Client: The target is a DUF2577 domain-containing protein from Eubacteriales: MTTNEYSGNIIKVIKQIALQAYQAAKPADLILGTIDSLDPLKVMVSEKLRLSEAFLLIPHQVKILIKSGELKKGDTVVMLMQAGGQRYLLIDKVE

The starting antibody Fv is: VH: QVQLVQSGAEVKKPGASVKVSCKAFGYTFDDYFMHWVRQAPGQGLEWVGWINWGGGITNYAQKFQGRVTMTRDTSISTAYMELSRLRSDDTAVYYCARKEDGVPGLSIWGQGTMVTVSS VL: DIQMTQSPSSVSASVGDRVTIACRASESISIDLNWYQQRPGKAPQLLIYAASNLHSGVPSRFSGSGSGTDFTLTINSLQPEDFATYYCQQSYKEPSTFGGGTKLEIK

Here is the predicted structure of the unmutated complex.
């Protein structure tokens, strides 16, 4: 094993640890979801993650979309995941 | 305070249709949906569906799909549930119900409308 | 559909007793479970929402607990007006479904 090959392996491990630490901190990010139900409001992010209203920050404009019937089951929405992954800001439907 | 007042009892023959009304009274409308729930005599509660008050979009339990139609007239604050092709096992009290803002349960109920289907 | 199983189907108790009613969901419903009281000839009334929160005006002798699949309604110091049928309801997944009811009879 050459010095360059050994150094390359260590650098790869360090980069992987750094990425894992960054991901574990759950930085704020844009997340897409699908409206799973409207009453109660639920957003499916994946087959394993369905967000209930307790995890959603629902701005006034989104409440208007619900009231008017413009937001429907099956609609795609864009959200902002709060750093730490505690809450999700529901921004708007995506057409 | 929101009150829900429903139309009076109905007696129908099998094969007929019934339309139940639910009029909302009050100055606070903080929920967007009107639910309908029925209860056969001596039995439990069964969700029929809901209608979005503002937009008129509906969602029905599969059991009632194709036989139930929910509508509303926002000018008189009234929701309607129509059930067609009635059969004897549709005999039940039909309730309209809604939620209050911040309360994820059905907290406001109409008095119920008895629908009797007999030959 | 999520099936909600209540037990017991009926219970007789005396004024002052502590009564416990169970509700079990066929799959996890998180805390999205409501409890209703229905007196004879009346519409249901919301008692508890989100498993453990008392609805406005509900006496503090009522309490709820549980998460996931197993939930409990407890009435401490039973009063004569508590004679009614009690229903649980999941609001986790459409269609919303109710338990079969528990009839509470006062001895």

Consultant: All structures and binding changes here are computational predictions, not experimental observations.

Client: Numbering each chain sequentially, what does heavy-chain Trp50→Arg/light-chain Tyr92→Glu do?

Consultant: Trp50 rests against target Leu38, and Tyr92 against target Arg50. The variant is predicted to impair binding, so the starting design remains the parent sequence. No reliable bound structure emerges, but losing two aromatic packing surfaces is a plausible cause.

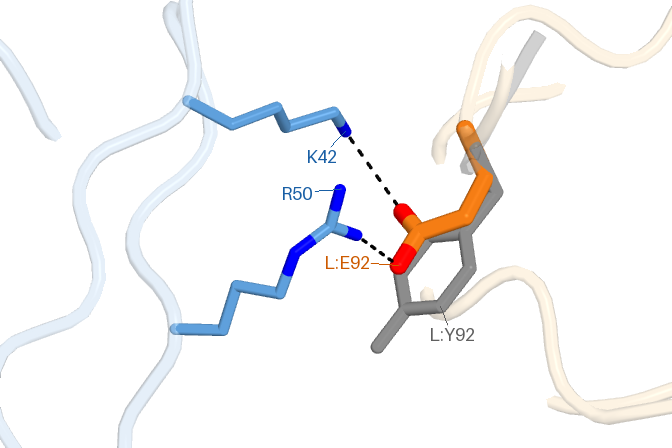
Light-chain Tyr92→Glu near target Lys42 and Arg50, with the old side chain gray, the new one orange and target residues blue. Here and below, any dashes link polar atoms that lie close in one sampled model; the description keeps to bonds found in a majority of the models.

Client: What about heavy-chain Tyr32→Leu/light-chain Ser91→Ile?

Consultant: Tyr32 lies against target Lys67, while Ser91 grazes target Pro40 and Lys42. Predicted binding is about the same, and neither substitution is kept. Leucine preserves the Lys67 contact; isoleucine meets Pro40 and hydrogen-bonds to Lys42 through its backbone. Both positions seem to tolerate aliphatic side chains.

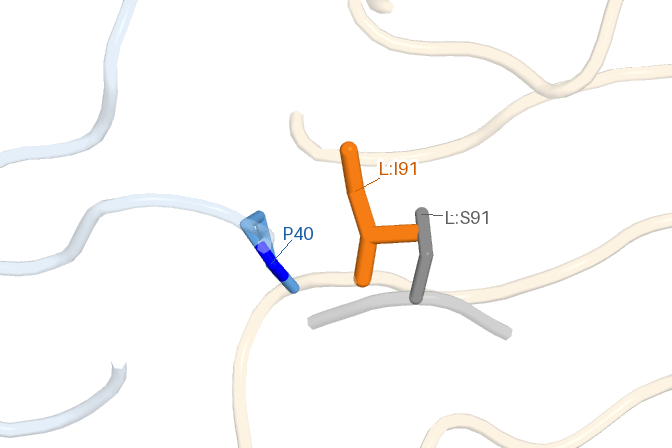
Light-chain Ser91→Ile beside target Pro40.

Client: And heavy-chain Ile57→His/light-chain Glu94→Asp?

Consultant: Ile57 skims target Gly69 and Lys72; Glu94 touches target Ser37 and forms a salt bridge with Lys73. Binding is predicted to change little, so the parent sequence stays. Histidine packs more closely against Gly69 and Lys72, but the shorter aspartate loses the salt bridge. These effects may cancel.

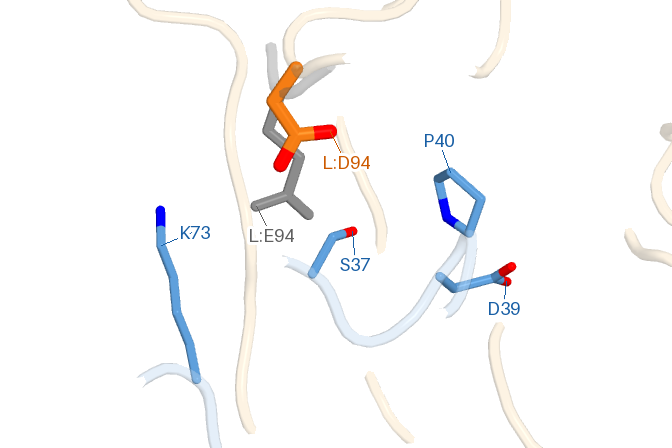
Light-chain Glu94→Asp with target Ser37, Pro40 and Lys73.

Client: How does heavy-chain Tyr32→Ser/Lys99→Trp fare?

Consultant: Tyr32 contacts target Lys67, and Lys99 pairs with target Asp39. This combination is predicted to impair binding and is dropped. The complex cannot be modelled confidently, though tryptophan's inability to balance the charge on Asp39 may contribute.

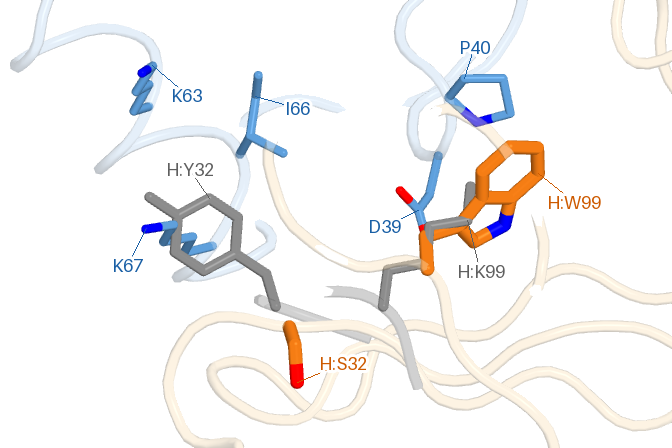
Heavy-chain Tyr32→Ser/Lys99→Trp with target Asp39, Pro40 and Lys67.

Client: What happens with heavy-chain Gly54→Glu/Lys99→Arg?

Consultant: Gly54 only brushes target Lys67 and Ser68, and Lys99 has its salt bridge to target Asp39. The pair is predicted to improve binding and enters the parent sequence. Glu54 leans on Lys67, while Arg99 contacts target Pro40 and bridges both Asp39 and Glu53. Arginine's broad guanidinium group probably suits these two carboxylates, although neither substitution is assessed alone.

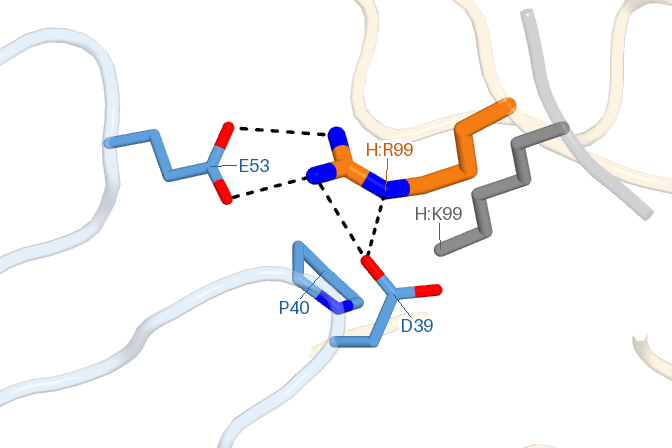
Heavy-chain Lys99→Arg among target Asp39, Pro40 and Glu53.

Client: What of heavy-chain Tyr32→Trp/light-chain Glu94→Tyr?

Consultant: In this parent sequence, Tyr32 has no stable contact, and Glu94 just reaches target Ser37 and Asp39. The substitutions are predicted to impair binding and are left out. Trp32 meets target Lys67, and Tyr94 touches Ser37 and hydrogen-bonds to the Asp39 backbone. However, heavy-chain Arg99 loses its packing against target Pro40, suggesting that the larger rings shift the fit.

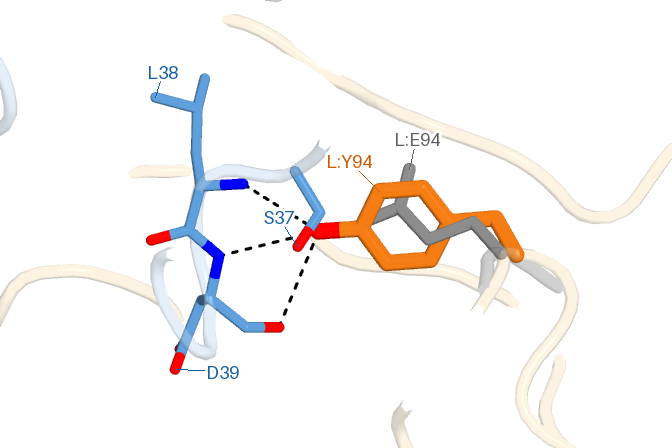
Light-chain Glu94→Tyr alongside target Ser37, Leu38 and Asp39.

Client: How about heavy-chain Glu54→Trp/light-chain Tyr92→Arg?

Consultant: Glu54 sits against target Lys67, and Tyr92 against target Arg50. The parent sequence stands, because this variant is predicted to impair binding. Trp54 keeps the Lys67 contact. Arg92 gains a salt bridge to target Asp36 and a hydrogen bond to the Val43 backbone, but puts positive charge beside Arg50. That repulsion may outweigh the new bonds.

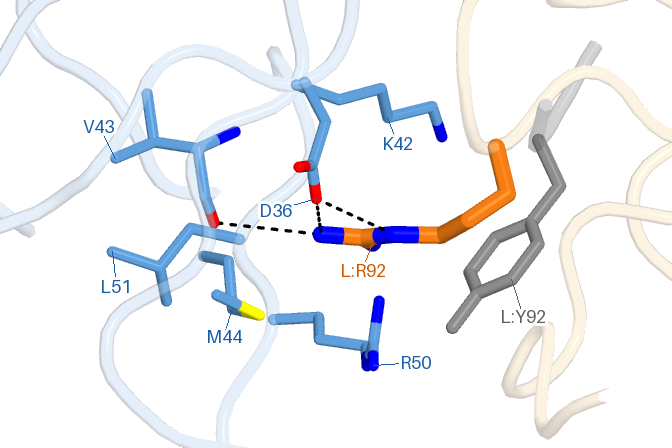
Light-chain Tyr92→Arg with target Asp36, Val43 and Arg50.

Client: And heavy-chain Tyr32→Phe/Gly55→Ser?

Consultant: Tyr32 lacks a steady partner, and Gly55 shares a backbone-to-backbone hydrogen bond with target Lys67. Together the substitutions are predicted to improve binding, and both carry forward. Phe32 packs against Lys67, while Ser55 loses the hydrogen bond and only grazes target Lys67, Ser68 and Gly69. These contacts do not clearly explain the gain.

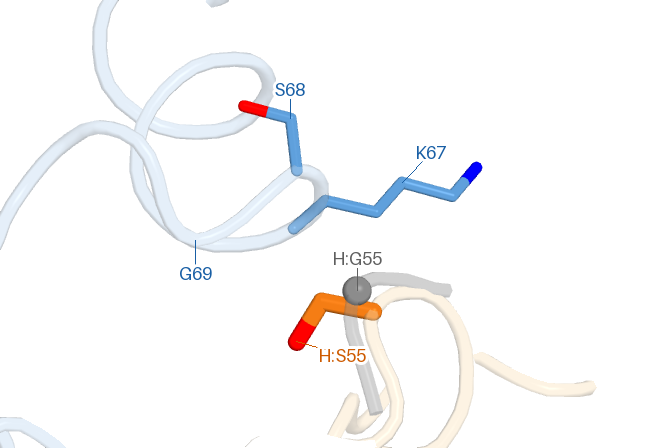
Heavy-chain Gly55→Ser near target Lys67, Ser68 and Gly69.

Client: What does heavy-chain Phe32→Gln/His35→Tyr/light-chain Ser91→Trp give?

Consultant: Phe32 touches target Lys67, His35 hydrogen-bonds to target Asp39, and the Ser91 backbone bonds to target Lys42. The variant is predicted to impair binding severely and is discarded. The new residues retain those interactions, with Gln32 also reaching target Ile66 and Trp91 reaching Pro40. Yet heavy-chain Trp50 and Arg99 and light-chain Glu94 lose their packing against target Leu38, Pro40 and Ser37, respectively. Added bulk may displace this stretch of the target.

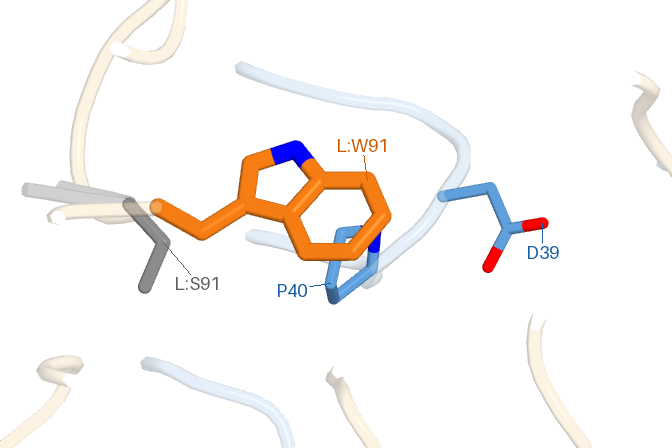
Light-chain Ser91→Trp beside target Asp39 and Pro40.

Client: How does heavy-chain Asp30→Thr/Trp53→Ser/Glu54→Gly compare?

Consultant: Only Glu54 has a consistent contact, with target Lys67. This set is predicted to improve binding, giving a new parent sequence. Thr30 and Gly54 brush Lys67, and Ser53 has no stable contact. Lys67 leaves heavy-chain Phe32 but gains a salt bridge with heavy-chain Asp31 and a backbone hydrogen bond with heavy-chain Ser55. Removing two acids and a large ring may let these loops settle around the lysine.

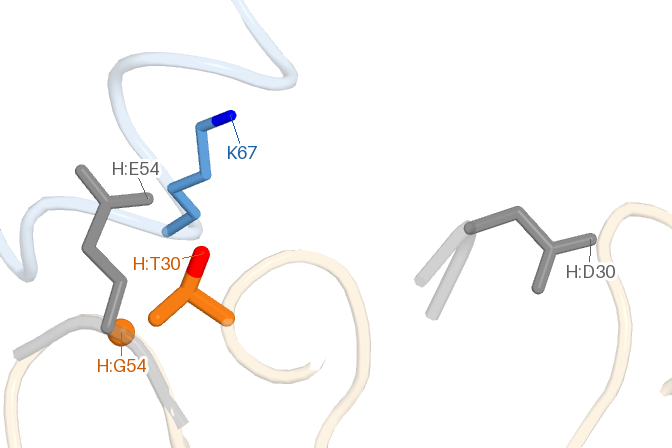
Heavy-chain Asp30→Thr/Glu54→Gly with target Lys67.

Client: What about heavy-chain Asn52→Tyr/Arg99→Phe?

Consultant: Asn52 hydrogen-bonds to the backbone of target Ile66, and Arg99 bridges target Asp39 and Glu53. Replacing them is predicted to impair binding greatly, so both stay. Tyr52 rests on target Lys67 and Phe99 on Asp39 and Pro40, but the hydrogen bond and both salt bridges vanish. Packing apparently cannot replace these polar interactions.

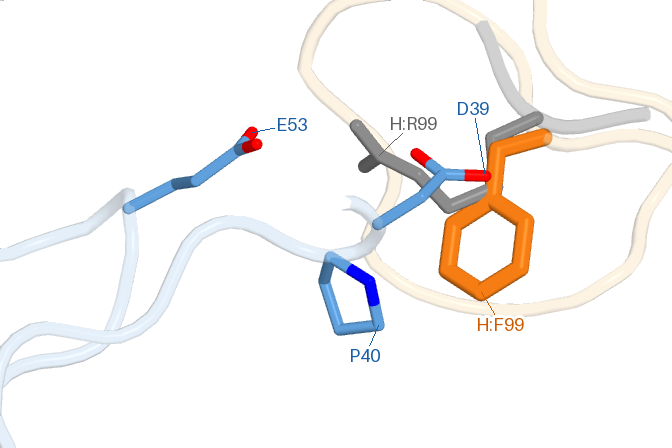
Heavy-chain Arg99→Phe among target Asp39, Pro40 and Glu53.

Client: And heavy-chain Phe33→Trp/light-chain Asp32→Glu?

Consultant: Phe33 nestles against target Leu38, Asp39 and Ile66, while Asp32 pairs with target Lys42. Though conservative, the substitutions are predicted to impair binding sharply and are not adopted. Both retain their contacts, but heavy-chain Trp50 loses target Leu38, and light-chain Glu94 loses target Ser37. The larger side chains may push their neighbours out of reach.

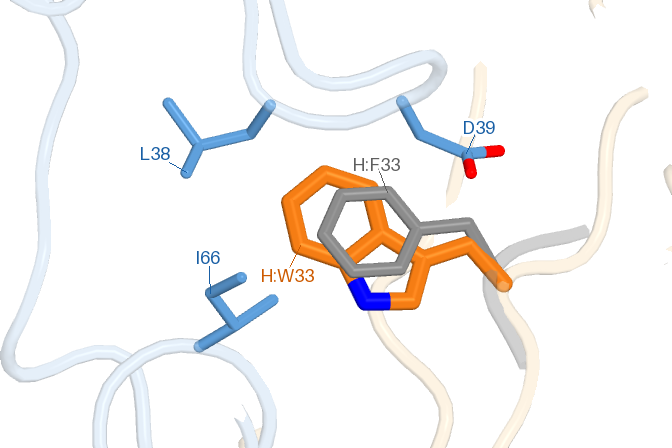
Heavy-chain Phe33→Trp with target Leu38, Asp39 and Ile66.

Client: What comes of heavy-chain Phe33→Trp/His35→Lys/Gly54→Asp?

Consultant: Phe33 covers that same patch, His35 bonds to target Asp39, and Gly54 skims target Lys67. The combination is predicted to impair binding, leaving the parent sequence in place. Lys35 and Asp54 form salt bridges with Asp39 and Lys67, respectively, but Trp33 misses target Ile66, and heavy-chain Trp50 again loses target Leu38. The new charge pairs seem not to repay the lost hydrophobic packing.

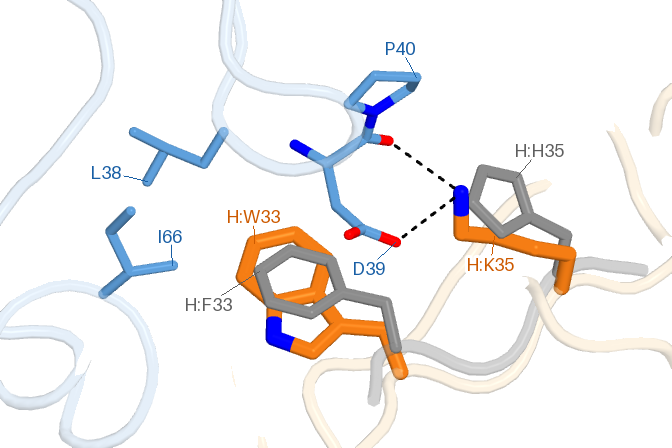
Heavy-chain Phe33→Trp/His35→Lys near target Leu38, Asp39 and Ile66.

Client: How does light-chain Leu33→Val/Ser91→Thr do?

Consultant: Leu33 has no regular target contact, and Ser91 bonds to target Lys42 through its backbone. The pair is predicted to leave binding essentially unchanged and is not retained. Val33 likewise has no partner, and Thr91 keeps the bond, presumably because it does not depend on the side chain.

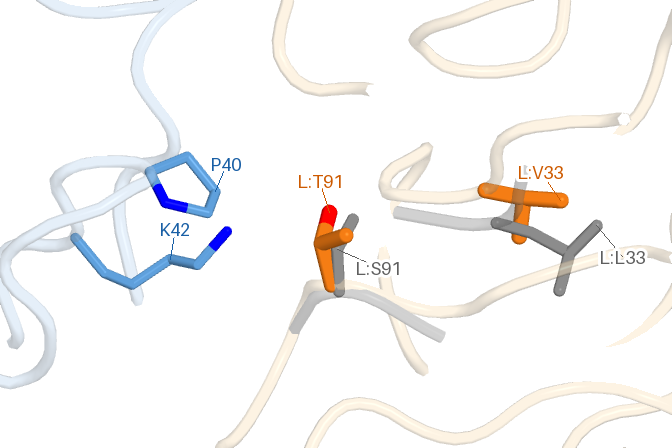
Light-chain Leu33→Val/Ser91→Thr with target Pro40 and Lys42.

Client: What about heavy-chain Asn52→Tyr/light-chain Asp32→Gln/Lys93→Trp?

Consultant: Asn52 bonds to the target's Ile66 backbone, Asp32 pairs with target Lys42, and Lys93 lies near the like-charged target Arg50. This variant is predicted to impair binding strongly and is set aside. With no dependable model of the complex, the cause is uncertain, but losing two polar anchors could outweigh any relief from repulsion.

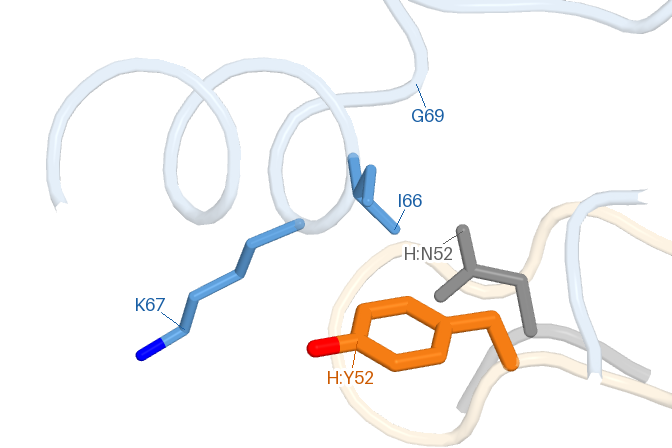
Heavy-chain Asn52→Tyr near target Ile66, Lys67 and Gly69.

Client: And heavy-chain Phe33→Tyr/Pro104→Met?

Consultant: Phe33 contacts target Leu38, Asp39 and Ile66, and Pro104 rests on target Pro40. Predicted binding hardly moves, so the parent sequence holds. Both new residues preserve that packing; Tyr33 adds a hydrogen bond to the Ile66 backbone, and Met104 reaches target Glu53. Why the extra contacts bring no gain is unclear.

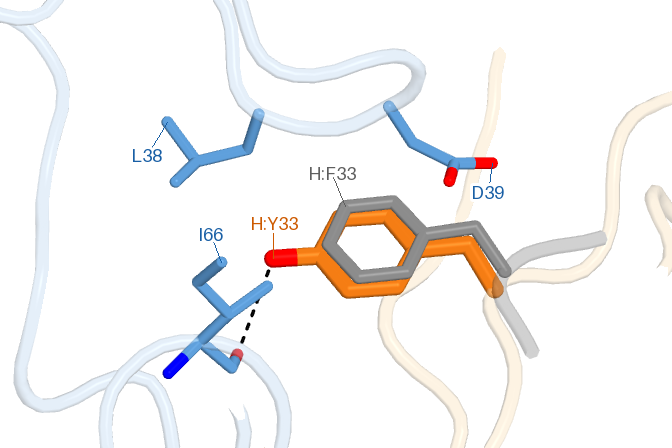
Heavy-chain Phe33→Tyr beside target Leu38, Asp39 and Ile66.

Client: Which design is best overall?

Consultant: The one carrying heavy-chain Asp30→Thr/Tyr32→Phe/Trp53→Ser/Gly55→Ser/Lys99→Arg, with position 54 back at glycine. Together these are predicted to improve binding greatly over the start, with moderate confidence in the modelled interface. Its sequence is: VH: QVQLVQSGAEVKKPGASVKVSCKAFGYTFTDFFMHWVRQAPGQGLEWVGWINSGSGITNYAQKFQGRVTMTRDTSISTAYMELSRLRSDDTAVYYCARREDGVPGLSIWGQGTMVTVSS VL: DIQMTQSPSSVSASVGDRVTIACRASESISIDLNWYQQRPGKAPQLLIYAASNLHSGVPSRFSGSGSGTDFTLTINSLQPEDFATYYCQQSYKEPSTFGGGTKLEIK

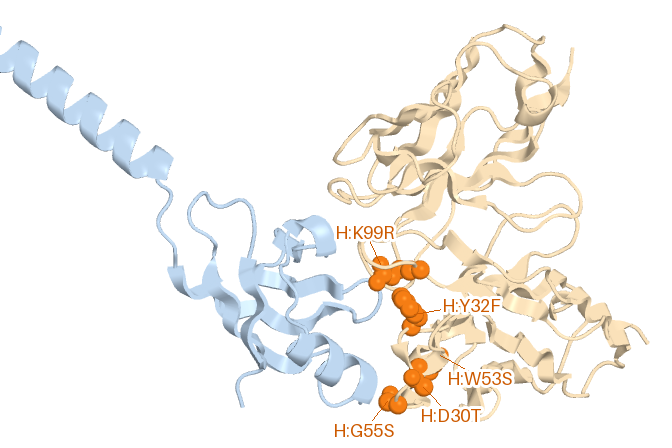
The final complex, with the target pale blue, the binder pale orange and side chains differing from the start as orange spheres.

Client: What does this target want from a binder?

Consultant: The predictions favor matched charges and closely fitted aromatics around the target's Leu38–Pro40 loop. Heavy-chain Arg99 bridges target Asp39 and Glu53, heavy-chain His35 hydrogen-bonds to Asp39, and heavy-chain Pro104 meets Pro40. Heavy-chain Phe33 and Trp50 cover Leu38, with tyrosine apparently tolerated at 33.

At the target's Ile66 and Lys67, they favor compact polar residues: heavy-chain Asn52 and Ser55 for hydrogen bonds to the backbone, and heavy-chain Asp31 for the lysine's charge. Light-chain Asp32 supplies a short acid for target Lys42, and light-chain Tyr92 a neutral ring for target Arg50.

They disfavor variants with aromatics at heavy-chain 52 or 99, tryptophan at heavy-chain 33, or either charge at light-chain 92, though these substitutions always come with others, so individual blame is inferred. Above all, avoid bulk that adds a contact while costing heavy-chain Trp50 its packing against target Leu38.